# Side-chain changes in a minibinder against a DRTGG domain

The target was a DRTGG domain from Eubacteriales.

Target sequence: MTVGQLIRKGLFGVLNSGNEDSVISNVFSCDLLSLAMTKDLNGCAWFTVIGNVNTIAVAAHTGASCVVLCEKVKPDADALLKAQEHNIALFVSDKPVFDSAAELYAITDV

Starting binder sequence: NQFEGRPELSPEDAMMIMRALVAEQMDLVQAEADRNGYSPGEIRAEMERRLRSISEKAGPQFPAETMIRIYREFAAQ

The predicted pose of the binder on its target:
């Protein structure tokens, strides 16, 4: 599945399209920057409730394909700008982290 | 070289992340210290240990020495 395909499915609200050709092959969830920083997130959709600019910069560093902000969390204004700057896809979900990640996982398991 | 091929962050973004990582670890270590009665020396030692571990795993844009200096600056004020 690609970011572009996820956008078209309408599963989550879209705040920034990012690189629509980026591949999503796994899900990841973590609300600590220090733990996320140590991971190779290439090919991951990162589900979190931390919507600040640091989340986006860490996503760029770790190679995450997108960030999904759960629990109706809205990103800070500078987080949205950083997502545009780094071409990072940014989504929102009204569901909790686990439920959101499980929903995406169910449609990528083909 | 687990970071080979990863996008390189701007120096500003790397510094921003390092400050956020130090602040996050200070909160976590302080909570642990409150529960376990750590001395100021034990807090400093634990912070330095954690920041070195993060640096080792996060890659060359996140030198332990820079994060430890940031910690000392935050702790002194």

All structures and binding outcomes here were predicted by computer, not measured.

## Candidate 1: F3H and A58W

The complex with the binder bearing F3H and A58W was predicted to be looser than with the starting design, which remained the incumbent. In the binder's second helix, A58 had hydrogen-bonded through its backbone to target H61. Tryptophan instead lay against target S34 and M37, while binder I17 and L21 lost M37, and L21 also lost target L33. The large ring may have crowded its neighbours, though its effect was not separated from that of F3H, which removed a faint loop contact with target H61.

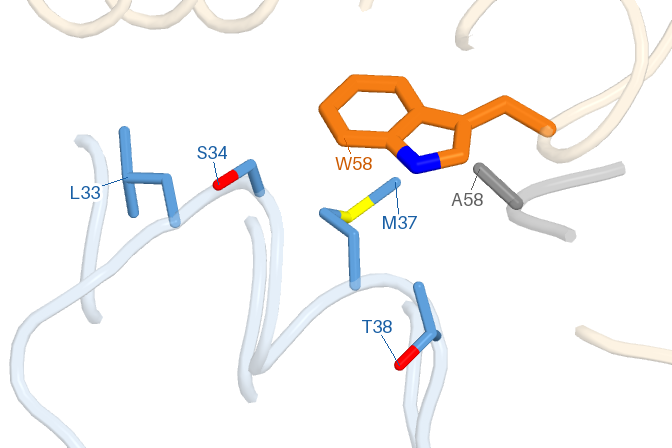
A58W beside target L33, S34, M37 and T38, with the old side chain gray, the new one orange and target residues blue. The close-ups each come from a single predicted structure, whose polar contacts are dashed; some don't hold up in repeat predictions, and the text doesn't count them.

## Candidate 2: A58M

Checked in silico, A58M looked like a downgrade. Methionine reached target M37, but binder L21 lost that residue, and binder I54 and K57 came away from target S34 and T38. Although binder R6 gained contact with target H61, even a flexible side chain seemed too bulky at position 58.

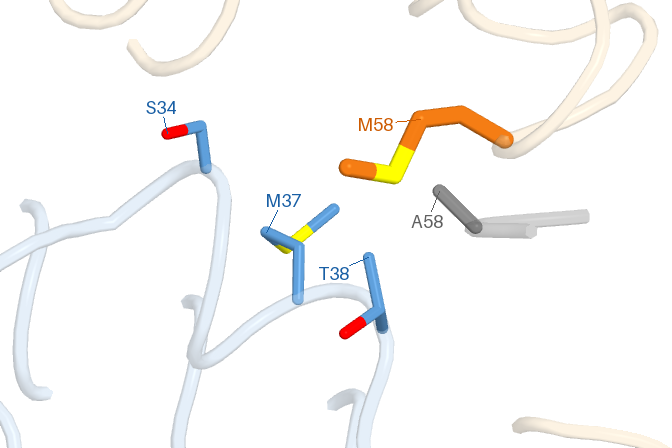
A58M with target S34, M37 and T38.

## Candidate 3: I17Y and A58I

Computed binding for I17Y with A58I was weaker than the incumbent's. In the binder's first helix, I17 had nestled against the nonpolar target residues M37, A57 and V58. Tyrosine kept M37 and V58 and added hydrogen bonds with target L33 and N54, while binder I58 met target M37 and T38. Binder L21, however, lost target L33 and M37. Either enlargement could have disturbed packing worth more than the new bonds.

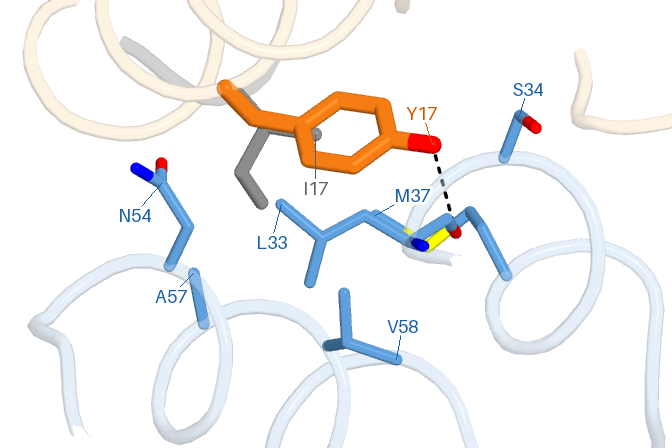
I17Y with target L33, S34, M37, N54, A57 and V58.

## Candidate 4: E4P

In the E4P variant, modelled binding was about as strong as in the incumbent. Neither glutamate nor proline at this binder loop position made steady contact with the target. Neighbouring F3 gained contact with target D40, without evident benefit, and the change was not kept.

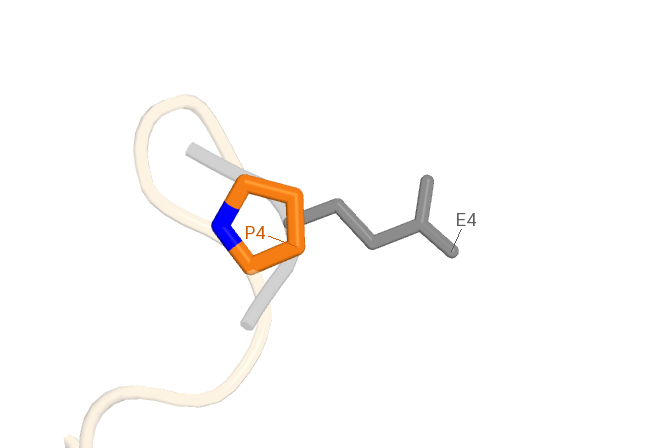
E4P, with no target residue near enough to draw.

## Candidate 5: A76N

With the incumbent as the baseline, A76N left predicted affinity essentially level. The position lay in the binder's third helix, and neither side chain engaged the target, so the new amide presumably had no partner there.

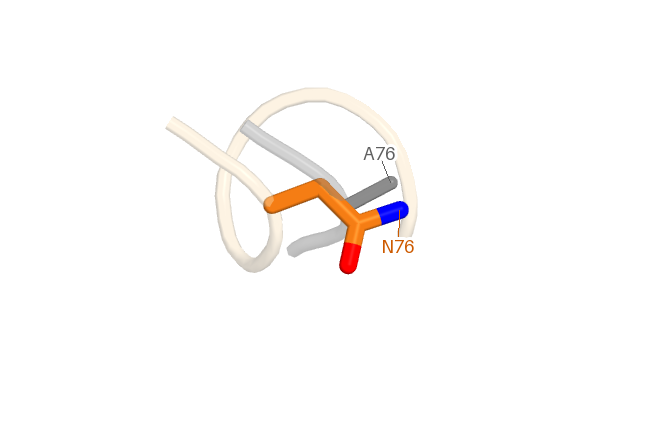
A76N, with no target residue within drawing range.

## Candidate 6: L9H

In the presence of L9H, predicted binding appeared diminished. The binder's loop leucine had rested on target H61. Histidine kept that contact, added a hydrogen bond to it and reached target A60, but binder M16 lost target N54 and binder I17 lost target V58. The polar ring may have made its gains at the expense of the first helix's fit.

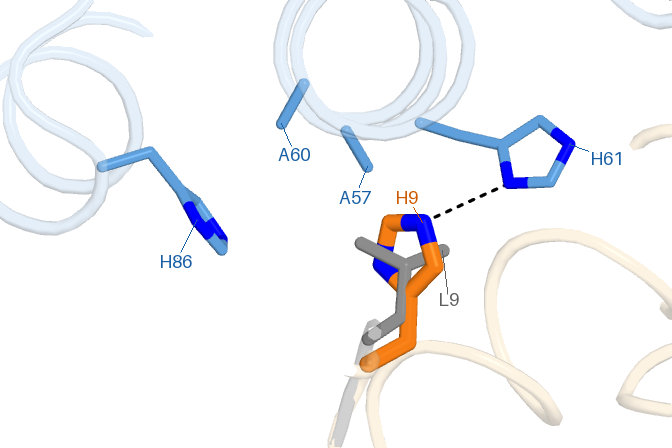
L9H with target A57, A60, H61 and H86.

## Candidate 7: E24Y and Q25T

The complex formed with E24Y and Q25T was predicted to be far looser than with the incumbent. In the binder's first helix, E24 had lain against target L32 and L33 and hydrogen-bonded to the backbone of target L33 and S34. Both E24 and Q25 had also bonded to that serine's side chain. The variant could not be placed reliably on the target, so its contacts were unknown, but loss of this polar network was a plausible cause.

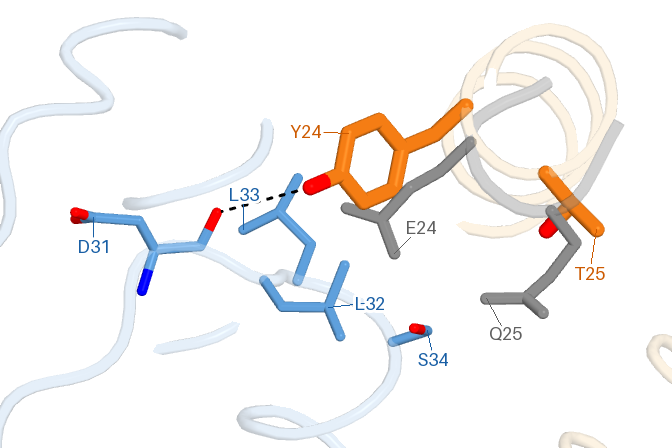
E24Y and Q25T with target D31, L32, L33 and S34.

## Candidate 8: L28I

An in silico check of L28I suggested a wash. Leucine and isoleucine at this position in the binder's first helix both merely grazed target L32, which probably made their different branching unimportant. A new hydrogen bond from binder R6 to the backbone of target H61 brought no clear advantage.

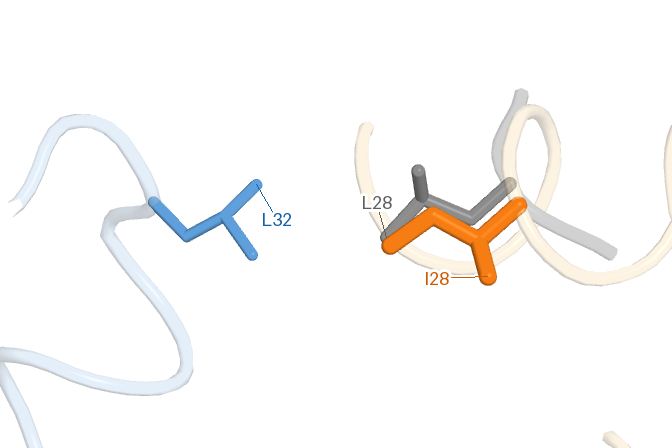
L28I with target L32.

## Candidate 9: I17K

The computation for I17K gave far weaker binding than for the incumbent, and no trustworthy bound arrangement emerged. Binder I17 had covered target M37, A57 and V58. A lysine there would probably have had to shed water from its charged tip with no opposite charge to compensate.

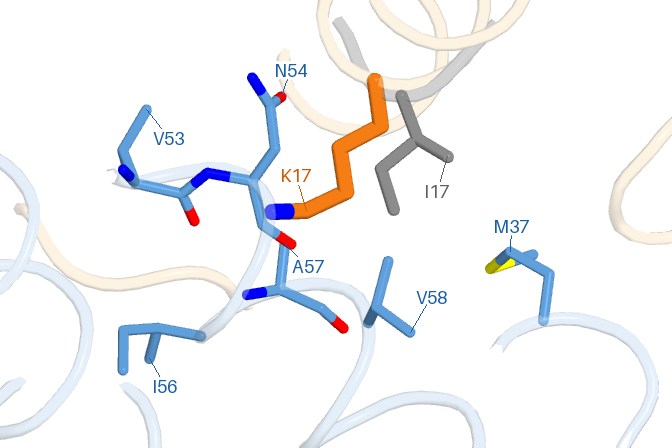
I17K, laid onto the earlier design's pose, with target M37, V53, N54, I56, A57 and V58.

## Candidate 10: K57Q

In the K57Q variant, the predicted hold on the target roughly matched the incumbent's. Glutamine leaned on target T38 from the binder's second helix, as lysine had, suggesting that this contact needed no positive charge. The starting design was still the incumbent.

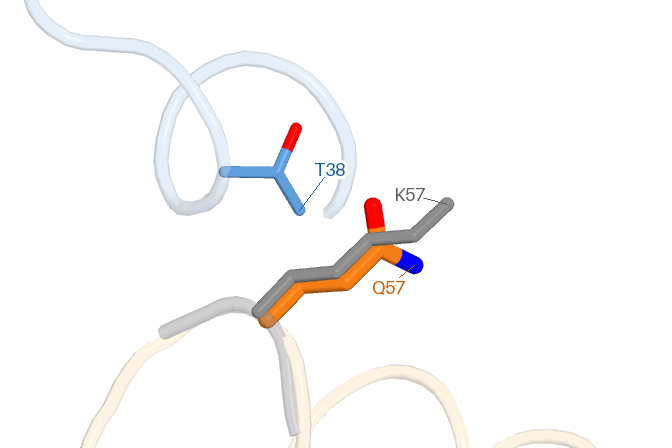
K57Q with target T38.

## Candidate 11: P7K

Relative to the incumbent, P7K raised predicted affinity. Proline in this binder loop had made no lasting target contact. Lysine touched target A60, hydrogen-bonded to target H86, and used its backbone to bond with both the backbone and side chain of target H61. Binder R6 also gained packing against H61 and a hydrogen bond to the backbone of target M37, although binder A58 lost its bond to H61.

Proline restricts the backbone and lacks an amide hydrogen, so removing it may have mattered as much as adding lysine. This candidate became the incumbent.

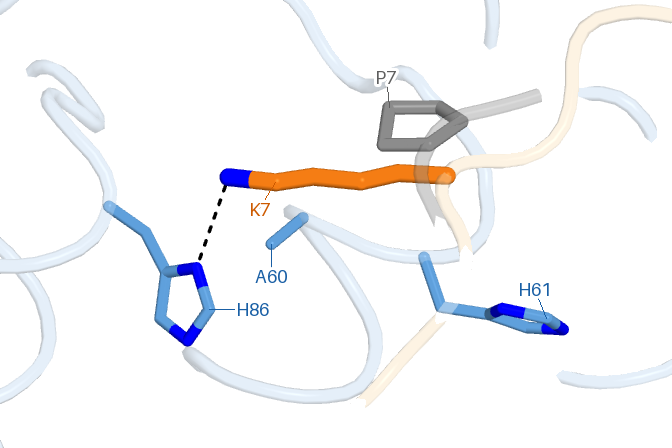
P7K with target A60, H61 and H86.

## Candidate 12: S10P and S53Y

With S10P and S53Y present, modelled binding appeared enhanced over the P7K incumbent. Neither binder serine had steadily touched the target. The loop proline now brushed target H86, and the tyrosine in the second helix brushed target T38. Binder D13 gained packing against target K82, and binder A58 recovered its backbone bond to target H61.

Proline may have steadied the approach to the first helix, and tyrosine may have extended the interface, but neither was tested alone. Both were carried forward.

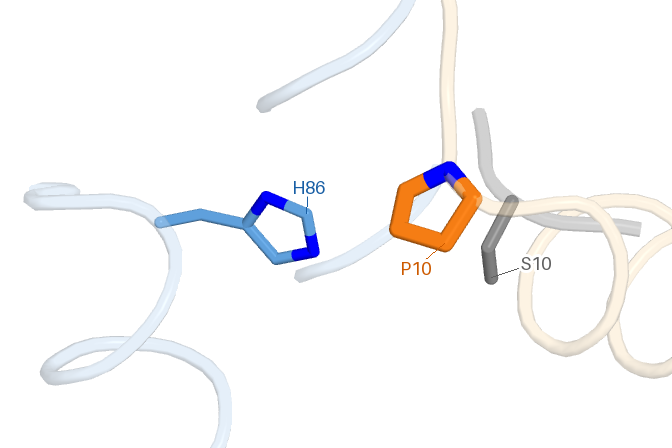
S10P with target H86.

## Candidate 13: E24I

The complex bearing E24I was expected to be far looser than the incumbent's. Isoleucine only skimmed target L32, L33 and S34, and its hydrocarbon side chain could not replace glutamate's hydrogen bonds. Binder R6, L21 and I54 also lost contacts with target M37, L33 and S34, respectively. Because binder Q25 was retained, this candidate showed that replacing E24 alone sufficed for a large predicted loss.

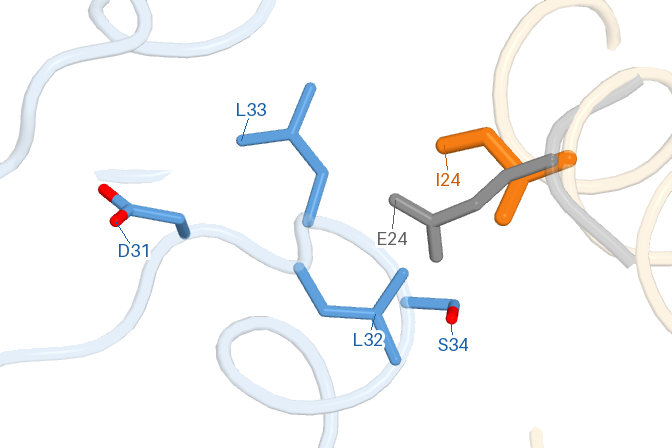
E24I with target D31, L32, L33 and S34.

## Candidate 14: E4P

Checked in silico on the incumbent carrying P7K, S10P and S53Y, E4P looked like an upgrade. Glutamate had made no steady contact, and proline only grazed target D40 and N42. Binder F3, however, settled against target T38, K39 and D40, while binder D13 lost its packing against target K82.

The same change had been neutral in the starting design. Perhaps stiffening the loop positioned F3 usefully only once the intervening changes were in place. E4P joined the incumbent.

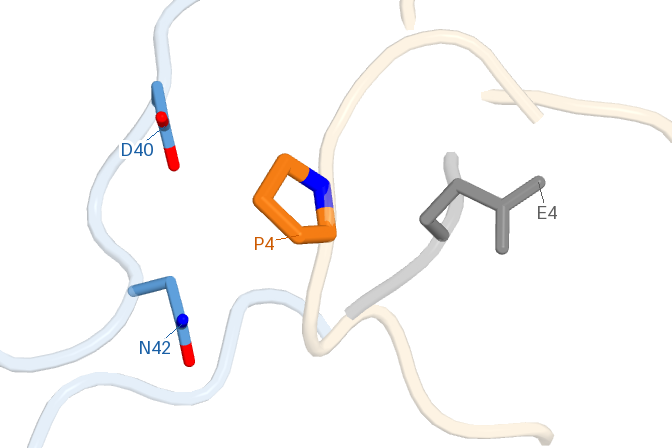
E4P with target D40 and N42.

## Candidate 15: F62T

Computed binding for F62T was weaker than the incumbent's. From a binder loop, phenylalanine had spanned target M37 and H61, whereas threonine scarcely reached M37. Binder A58 traded its bond to H61 for contact with M37, and binder L9 and Y53 lost target A60 and T38. The small polar side chain apparently could not fill the ring's place.

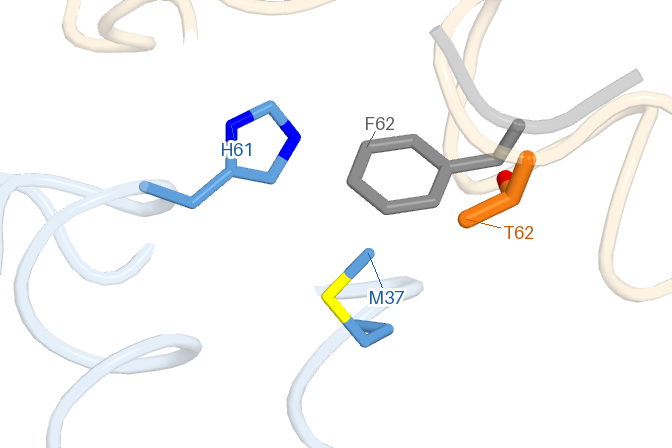
F62T with target M37 and H61.

## Candidate 16: D13E

In the D13E variant, predicted binding was about as strong as in the incumbent. At this position in the binder's first helix, both acids formed a salt bridge with target K82 and a hydrogen bond with target H86. The longer glutamate added packing against both but came near the like-charged target E85, and binder L9 lost target A60. Gains and costs may have cancelled, and aspartate stayed.

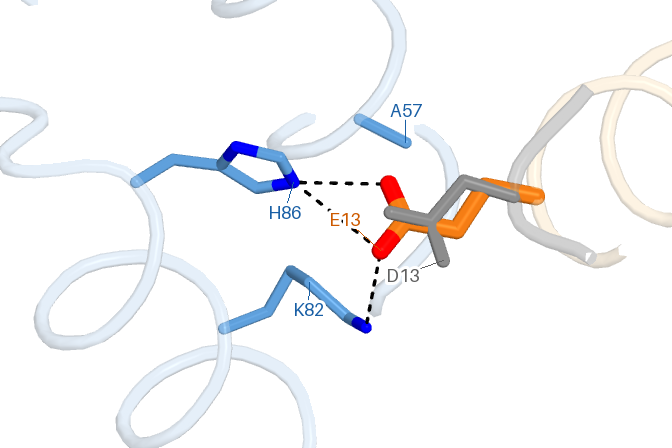
D13E with target A57, K82 and H86.

## Candidate 17: R6E and L28I

Against the incumbent baseline, R6E with L28I sharply lowered predicted affinity. The binder's loop arginine had hydrogen-bonded to the backbone of target M37 and K39 and lain against target H61 and T62. Glutamate kept only a glancing contact with H61, and binder F3 lost target T38, K39 and D40. Binder I28 also touched target L32 more lightly than leucine had.

Since L28I alone had been neutral on the starting design, R6E was the likelier cause. A carboxylate cannot donate hydrogen bonds to backbone carbonyls as arginine can. Neither change was kept.

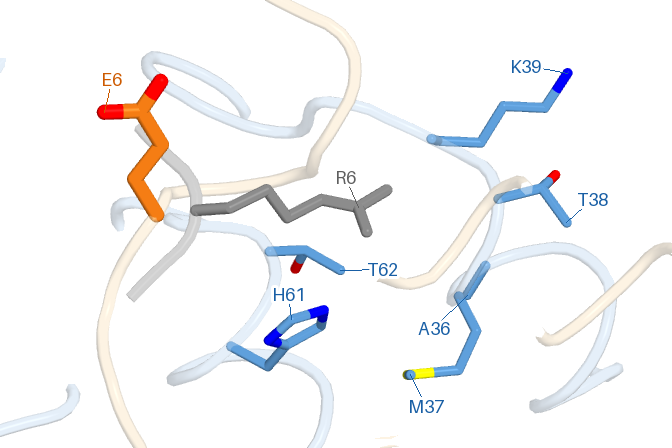
R6E with target A36, M37, T38, K39, H61 and T62.

## The design with E4P, P7K, S10P and S53Y

The best design overall was candidate 14, which carried these four changes and was predicted to bind far better than the starting design.

Final binder sequence: NQFPGRKELPPEDAMMIMRALVAEQMDLVQAEADRNGYSPGEIRAEMERRLRYISEKAGPQFPAETMIRIYREFAAQ

Its interface was modelled with confidence. In that model, binder Y53 rested on target T38, and binder K7 retained its backbone bonds to target H61, though not its contacts with target A60 and H86.

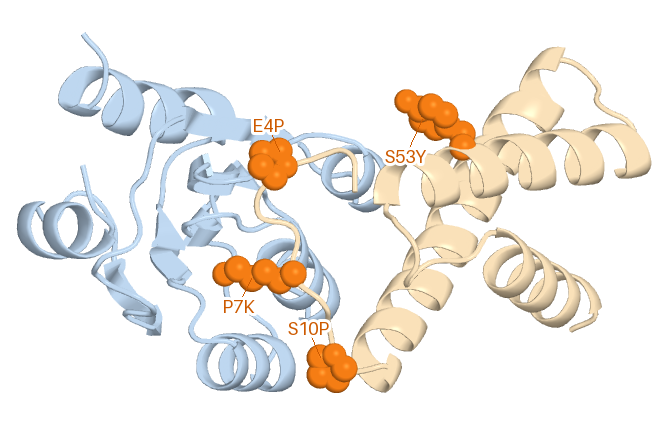
The whole final complex, with the target pale blue, the binder pale orange and side chains that differ from the start as orange spheres.

## What the predictions favored for this target

The predictions favored a nonpolar centre, with binder I17, L21 and F62 gathered around target M37, and leucine over histidine at binder position 9 beside target H61. Next to that centre, they favored glutamate at binder position 24, hydrogen-bonding to target L33 and S34. Either acid served at binder position 13, opposite target K82 and H86.

In the binder's opening loop, they favored arginine at position 6, a backbone at position 7 able to bond with target H61, and, in that setting, proline at position 4 with F3 against the target. Binder P10 and Y53 were favored as a pair, while positions 28, 57 and 76 tolerated the single changes tried.

The changes to avoid in the binder were a charge at position 17, loss of the hydrogen bonds at 24, a small polar residue at 62 and probably charge reversal at 6. Position 58 seemed best left small: every candidate that enlarged it cost binder L21 its contact with target M37 and was predicted to bind more weakly.